How does a protein grip a surface where oily side chains lie among positive charges? That is the problem posed by this largely helical site on an anti-sigma factor antagonist from Alteromonadaceae. Covering nonpolar surface is favorable, but taking water away from a charge is costly unless a partner replaces it.

The target sequence: MKISTQALPQNELLISIEGEFDALGCQSTKNEWDAISTQDNQLDIVLDLSATTFLDSSGVGAIVFLFKRIRAKRGSMKICGANGQPLELLDLLRVHRAIPITSSLHH

The starting binder, a nanobody: QVQLVETGGGLVQTGGSLRLSCKASGRTFIIDELGWFRQAPGKERDFVAKIFVVFGDTTYADSVKGRFTISRDNASNMVYLLMNNLKPEDTAVYYCAADGFGSLSESLGLDADYWGQGTQVTVSS

Computed backbone of the complex, before any changes:
């Protein structure tokens, strides 16, 4: 699992997840999740799952972890590019009720 | 579809220690936070401690910081509350609680999705 970040215009942060978004991937990237979630400033997050090949409940847990912490600091989060098995799991767990999910990449 | 069962309550002297356990069963993969609440006689139910499942981050009520420790065993779906240096004001029914991923709340609170039956803790002088 590879996590990368890119600052976008208008105070958006693009987070991209490549590969398997699972328990092992979450543990190996915990410091990155903590660093993003503990920033003092308001952030608007775009989580790009277009290169995510697998998602399990641990991966969804990491998404929700970040979402709740960003929302507490008056930021926002949306998910883009999810497809295949990751999208099916997000739908099964009804994540779209709390976090907007779109099929297209931003821009 | 998630059941929570508390054990480990009882009678203990002031300054003593007790460990509560909460077993989660059913569709436990949907749980994102677990925690403990307590209700003293004639009082409202109050937050004690919580743990976030995926990263193990913990939060405590000010009244229990430094005395109570929440922990989780991922393999067994067990959540523990180790209570040290117990005081008479800790006397209450202790409840295990959990939120699932679809929760609209910002964090685990009194509107939690799942609750256990409670276990009595009595601290004598």
């Amino acid at each position: 699992m590879k996590i990368s970040t890119q600052a976008l215009p208008q105070n958006e942060l693009l987070i991209s997840i490549e590969g398997e978004f699972d328990a092992l991937g979450c543990q190996s990237t915990k410091n990155e999740w903590d660093a993003i979630s503990t920033q003092d400033n308001q952030l608007d997050i775009v989580l790009d799952l277009s290169a995510t090949t697998f998602l399990d409940s641990s991966g969804v847990g990491a998404i929700v972890f970040l979402f709740k912490r960003i929302r507490a600091k008056r930021g926002s989060m949306k998910i883009c590019g999810a497809n295949g098995q990751p999208l099916e799991l997000l739908d099964l767990l009804r994540v779209h009720r709390a976090i907007p999910i779109t099929s297209s990449l931003h821009h | 579809q998630v059941q929570l069962v508390e054990t480990g309550g009882g009678l203990v002297q002031t300054g003593g220690s007790l460990r509560l356990s909460c077993k989660a069963s059913g569709r436990t993969f949907i749980i994102d936070e677990l925690g403990w609440f307590r209700q003293a006689p004639g009082k409202e139910r109050d937050f004690v401690a919580k743990i976030f499942v995926v990263f193990g981050d913990t939060t405590y009520a000010d009244s229990v910081k430094g005395r109570f420790t929440i922990s989780r065993d991922n393999a067994s779906n067990m959540v523990y509350l180790l209570m040290n240096n117990l005081k008479p004001e800790d006397t209450a029914v202790y409840y295990c609680a959990a939120d699932g991923f679809g929760s609209l709340s910002e964090s685990l609170g009194l509107d939690a999705d799942y609750w256990g039956q409670g276990t009595q803790v009595t601290v004598s002088s």

All structures and binding outcomes here are computed, and none has been tested by experiment. Numbering runs sequentially along each chain, without an antibody scheme. Each variant is compared with the best design so far, the parent sequence.

## Positions 30 and 55

We begin with I to A at position 30 and F to Y at position 55. In the binder's CDR1 loop, I30 grazes target L93; in CDR2, F55 lies against target C26, K30, W33, A62 and F65. Would dropping this variant mean missing a better binder?

Yes, it is predicted to bind better, and it becomes the parent sequence. A30 still grazes L93, while Y55 keeps most of the ring's contacts and hydrogen bonds to the target's C26 backbone. That bond may help, though either mutation could be responsible.

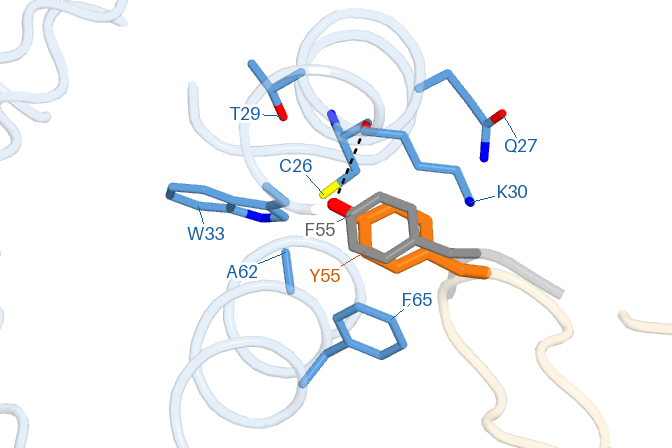
F to Y at position 55, with the old side chain gray, the new one orange and target residues, including C26, K30 and F65, blue. Dashes in these pictures mark polar contacts in a single prediction; only those that persist from model to model count as bonds in the text.

## Positions 57 and 101

Next come D to P at position 57 and F to I at position 101. Binder D57 touches target F65 and forms a salt bridge with R69, while F101, in CDR3, covers target V60, G61, V64 and L93. True or false: binding weakens?

True, it is predicted to be far weaker. No reliable pose emerges, so losing a charge pair and a broad ring is only a plausible explanation.

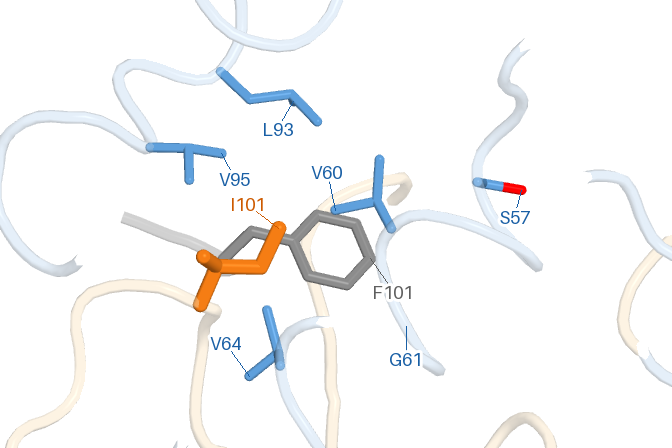
F to I at position 101, with target V60, G61, V64 and L93.

## Positions 54 and 105

Take V to Q at position 54 and S to Y at position 105. Binder V54 nestles among target C26, S58, G61, A62 and F65; binder S105 skims target K68 and R71. Does this variant bind more or less avidly?

Less avidly, the prediction suggests. Its placement is uncertain, but glutamine may be too long and polar for valine's niche, and the tyrosine may also contribute.

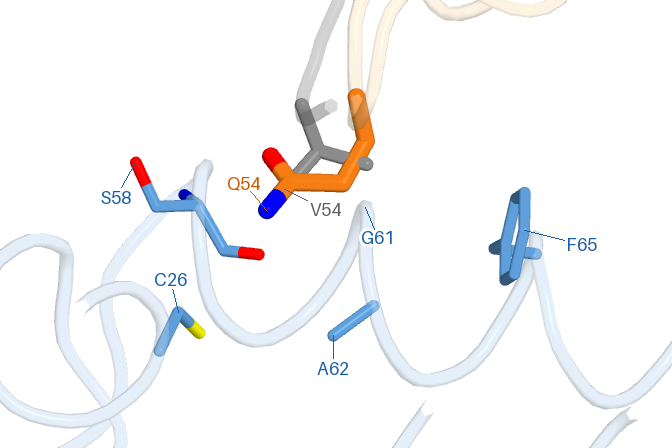
V to Q at position 54, with target C26, S58, G61 and A62.

## Positions 102 and 104

Now try G to M at position 102 and L to S at position 104. Binder G102 lightly touches target L93, R94 and R97, and binder L104 rests on R97. Is this an improvement?

No, it is a predicted regression. M102 reaches target R94 and V95, but S104 only brushes target R71, and binder D57 loses its salt bridge. The methionine's contacts may not repay those losses.

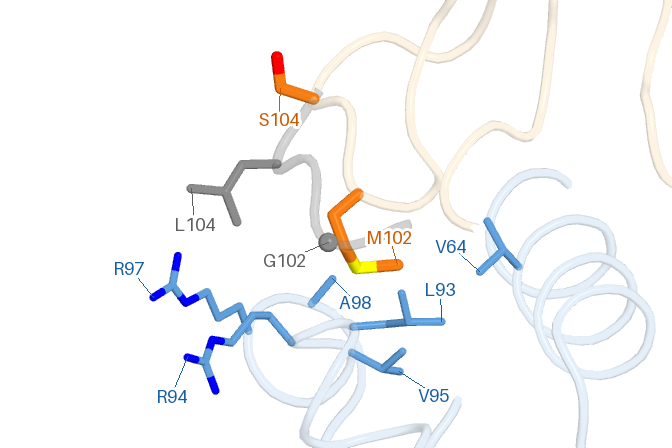
G to M at position 102 and L to S at position 104, with target R94, V95 and R97.

## Positions 55 and 104

Consider Y to F at position 55 and L to R at position 104. Binder Y55 hydrogen bonds to target C26, and binder L104 leans on target R97. How would you characterize the outcome?

Modeled binding is impaired. F55 still packs but cannot make that bond. R104 bonds to the target's R97 backbone while bringing like charges together. Either change could be costly.

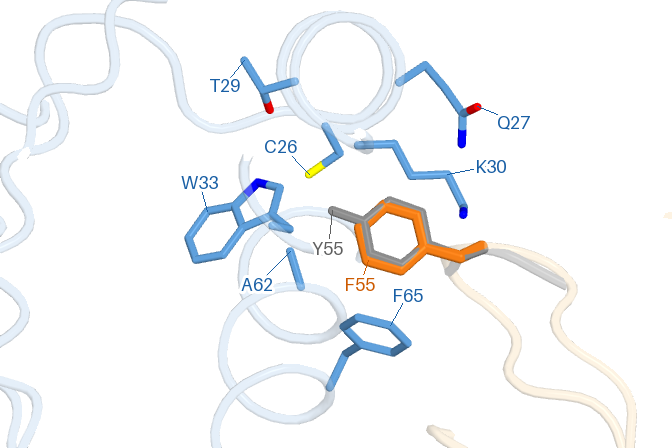
Y to F at position 55, with target C26, W33 and F65.

## Position 103

Here the mutation is S to N at position 103, where the serine just reaches target A98. Would we miss a better binder by skipping it?

Yes, predicted binding improves, and we carry it forward. N103 has no lasting target contact, but its neighbor L104 moves from target R97 to A98 and gains a backbone hydrogen bond to target R71. The benefit is probably indirect, through the loop's shape.

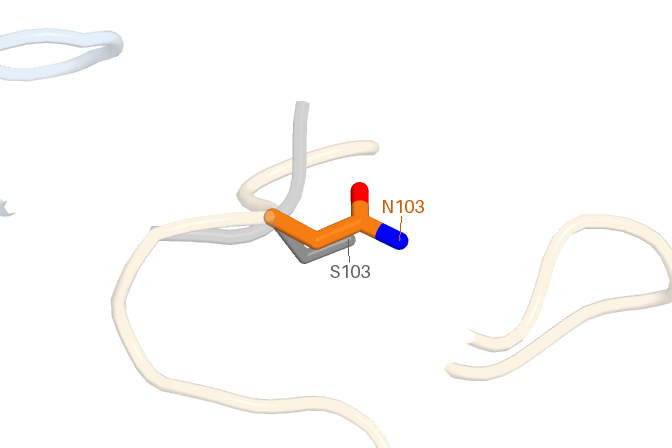
S to N at position 103, with no target residue near enough to draw.

## Positions 27, 32 and 57

This variant combines R to Y at position 27, D to E at position 32 and D to S at position 57. Binder R27 grazes target L92, while D32 forms a salt bridge with target K68, as D57 does with target K30 and R69. Is it true that binding weakens?

Yes, sharply, in the prediction. Without a trustworthy pose the cause is open, though serine cannot replace D57's charge.

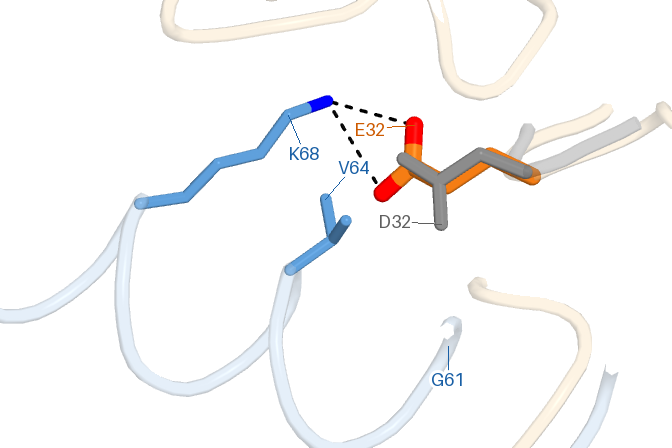
D to E at position 32, with target G61, V64 and K68.

## Positions 29 and 105

Suppose we make F to L at position 29 and S to G at position 105. Binder F29 sits on target L92 and L93, and S105 has a backbone hydrogen bond to target R71. Is the grip tighter or looser?

Looser, as modeled. L29 merely skims target S57, and G105 loses the bond. Leucine may lack the ring's reach, and glycine may leave the loop too flexible.

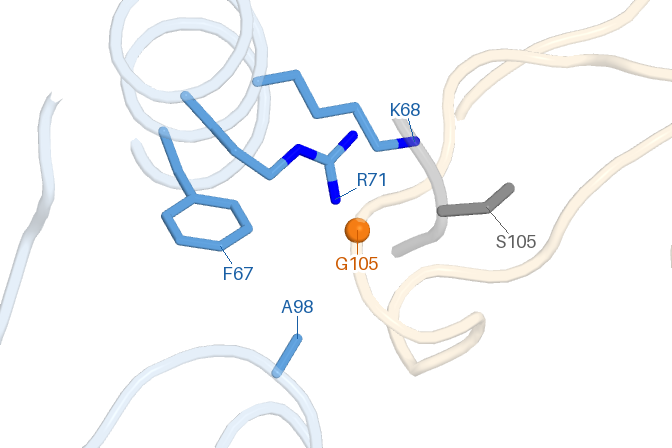
S to G at position 105, with the old binder laid onto the new pose beside target F67, K68, R71 and A98.

## Position 55

Next is Y to H at position 55. The tyrosine now hydrogen bonds to target T29 and lies against target K30, W33, A62 and F65. Does histidine improve on it?

No, computed binding is far worse, with no dependable pose. A smaller, more polar ring probably covers this patch less well than tyrosine or phenylalanine.

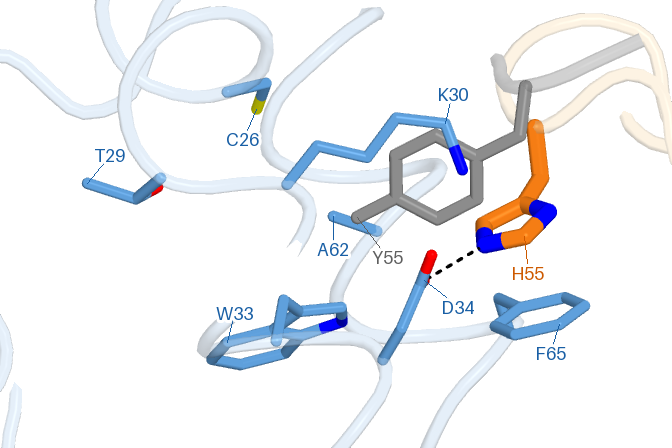
Y to H at position 55, with target K30, W33 and F65.

## Positions 29, 32 and 105

Now combine F to Y at position 29, D to Y at position 32 and S to V at position 105. Binder F29 contacts target L92 and L93, D32 pairs with target K68, and S105 bonds to target R71. What happens to binding?

It is predicted to improve, giving a new parent sequence. Y29 keeps L93, and V105 keeps the backbone bond. Y32 lies against target V64 and K68 and hydrogen bonds to that lysine, which also loses its salt bridge to binder E33. Covering the lysine's hydrocarbon stem may outweigh pairing with its charge, although no mutation is tested alone.

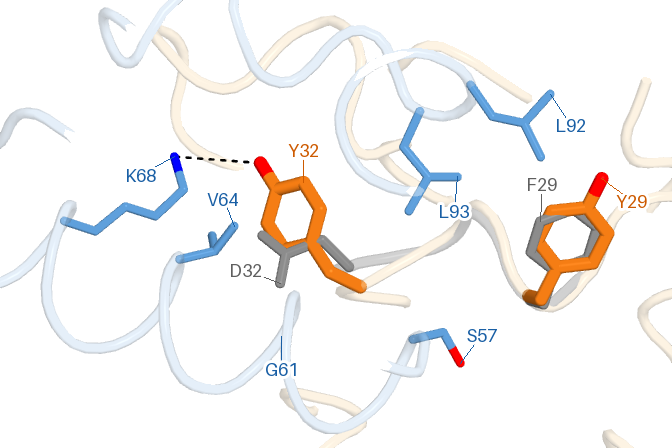
D to Y at position 32 and F to Y at position 29, with target V64, K68 and L93.

## Positions 101 and 104

Take F to Y at position 101 and L to M at position 104. Binder F101 covers target V60, G61, V64 and L93; L104 now meets target V64, A98 and I99. Would discarding this variant cost us a better binder?

No, predicted binding falls steeply. Y101 adds hydrogen bonds to the target backbone at S57 and G61, M104 trades target I99 for V95, and binder Y32 loses its hydrogen bond. These contacts do not readily explain so large a decline.

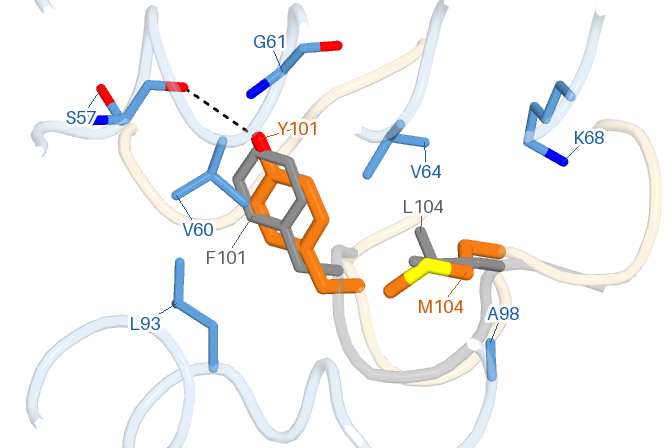
F to Y at position 101 and L to M at position 104, with target S57, G61, V64 and A98.

## Positions 29, 104 and 106

Here we have Y to R at position 29, L to H at position 104 and E to D at position 106. Binder Y29 touches target L93, L104 occupies its nonpolar patch, and E106 has a backbone bond to target K68. True or false: this is a weaker binder?

True, much weaker as computed. D106 gains a salt bridge with target R71, but R29 makes only glancing contacts and H104 holds none steadily. Lost nonpolar packing probably dominates.

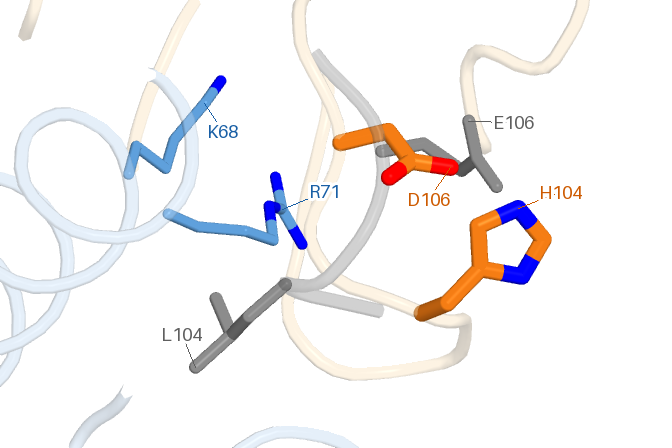
L to H at position 104 and E to D at position 106, with the old binder laid onto the new pose beside target K68 and R71.

## Position 54

Try V to E at position 54, where valine contacts target C26, S58 and G61. Does the binder hold on more or less avidly?

Far less avidly, by prediction. E54 loses the C26 contact, and binder D57 loses its salt bridge to target K30. Despite the site's positive charges, this niche seems to offer a carboxylate no partner.

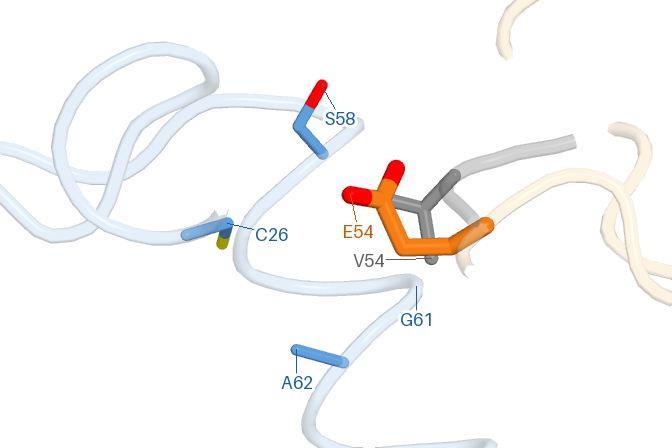
V to E at position 54, with target C26, S58, G61 and A62.

## Positions 54 and 104

Consider V to N at position 54 and L to E at position 104. The valine touches target C26, S58 and G61, and the leucine target V64, A98 and I99. Is this a step forward?

No, it is a large predicted regression. The pose is unresolved, but both mutations put polar groups where shedding water is likely to be expensive.

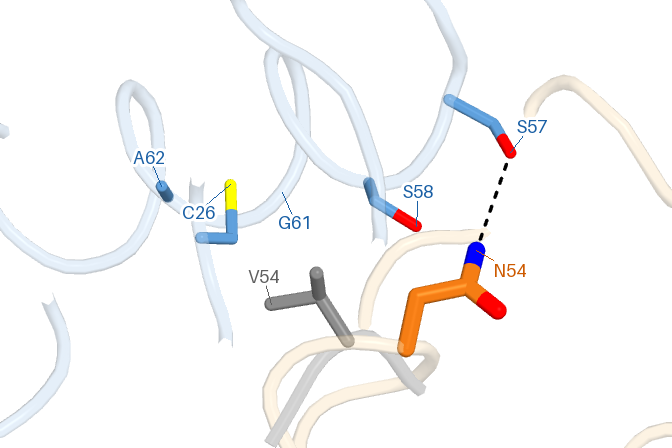
V to N at position 54, with target C26, S58 and G61.

## Positions 52, 55 and 57

Within CDR2, we make F to I at position 52, Y to M at position 55 and D to L at position 57. All the old residues touch target F65; F52 also meets target V64, Y55 target W33, and D57 target K30 and R69. How does binding fare?

It is severely impaired in the model, which settles on no convincing pose. Removing aromatic rings and salt bridges together may undo this loop's fit.

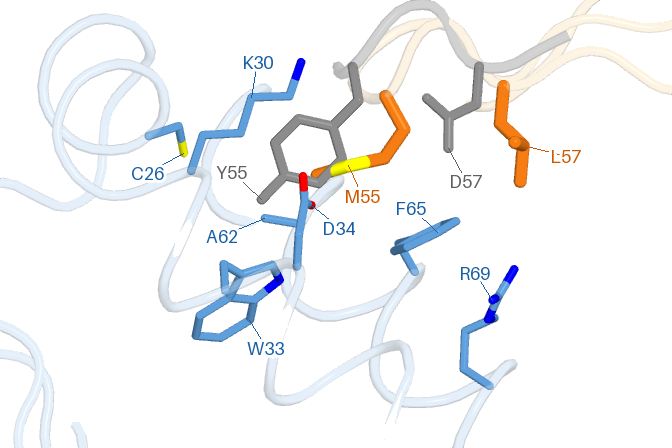
Y to M at position 55 and D to L at position 57, with target K30, W33, F65 and R69.

## Alanine at position 104

Now take L to A at position 104 alone. Leucine spans target V64, A98 and I99, with a backbone bond to target K68. Would leaving this variant out mean overlooking a better binder?

No, expected binding drops greatly. A104 scarcely reaches A98, and the backbone bond disappears. Binder V105 picks up target F67 and A98, but a methyl group at 104 appears too small to anchor the loop.

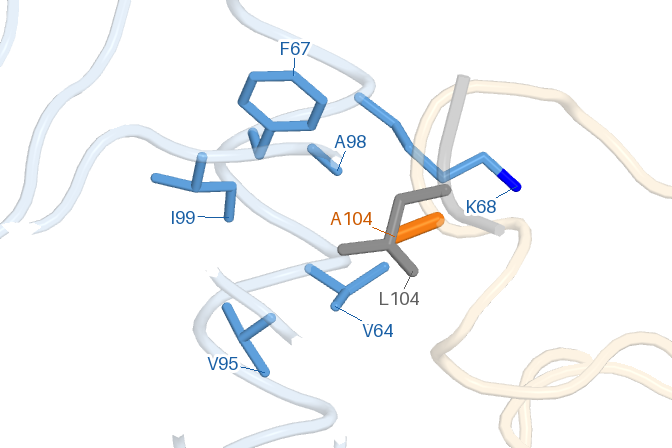
L to A at position 104, with target V64, A98 and I99.

## Positions 29 and 104

Consider Y to F at position 29 and L to I at position 104. Binder Y29 rests on target L93, and L104 on target V64, A98 and I99. True or false: these mutations weaken binding?

False, predicted binding is stronger, and both are kept. F29 retains L93, while I104 preserves leucine's contacts and adds target F67. Isoleucine's branching may fit better, though its effect cannot be separated from that at position 29.

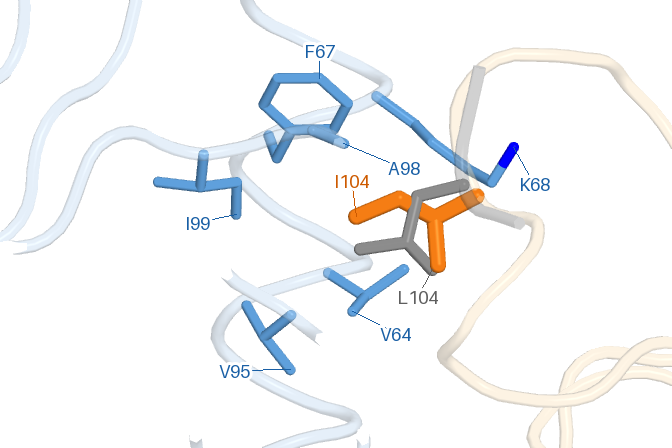
L to I at position 104, with target V64, F67, A98 and I99.

## What the target wants

That variant is the best overall, predicted to bind far better than the start and with a confidently modeled interface. It carries A30, Y32, Y55, N103, I104 and V105.

Its sequence: QVQLVETGGGLVQTGGSLRLSCKASGRTFAIYELGWFRQAPGKERDFVAKIFVVYGDTTYADSVKGRFTISRDNASNMVYLLMNNLKPEDTAVYYCAADGFGNIVESLGLDADYWGQGTQVTVSS

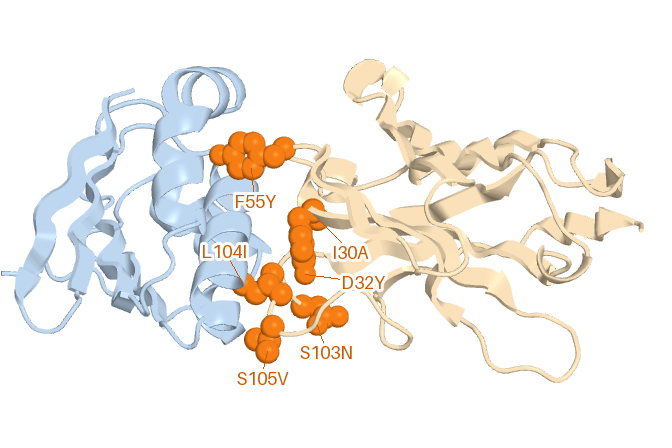
The final complex, with the target pale blue, the binder pale orange and side chains that differ from the start as orange spheres.

The predictions favor aromatic rings over the target's nonpolar surface: binder F29 on L93, F101 on V60, G61, V64 and L93, F52 on V64 and F65, and Y55 on W33, A62 and F65. They favor a compact nonpolar residue at binder position 54, against target S58 and G61, and a larger branched one, isoleucine or leucine, at 104, against target V64, A98 and I99.

The target's charges are met in different ways. Binder D57 pairs with target R69, while target K68 receives the ring of Y32 and backbone hydrogen bonds with binder I104 and E106. Asparagine at binder position 103 seems to help by shaping the loop.

The predictions argue against polar or charged side chains at 54 and 104, alanine at 104 and histidine at 55. Variants replacing D57 or F101 also fare badly, though always alongside other mutations. Above all, they favor preserving close nonpolar packing over trading it for an extra hydrogen bond or salt bridge.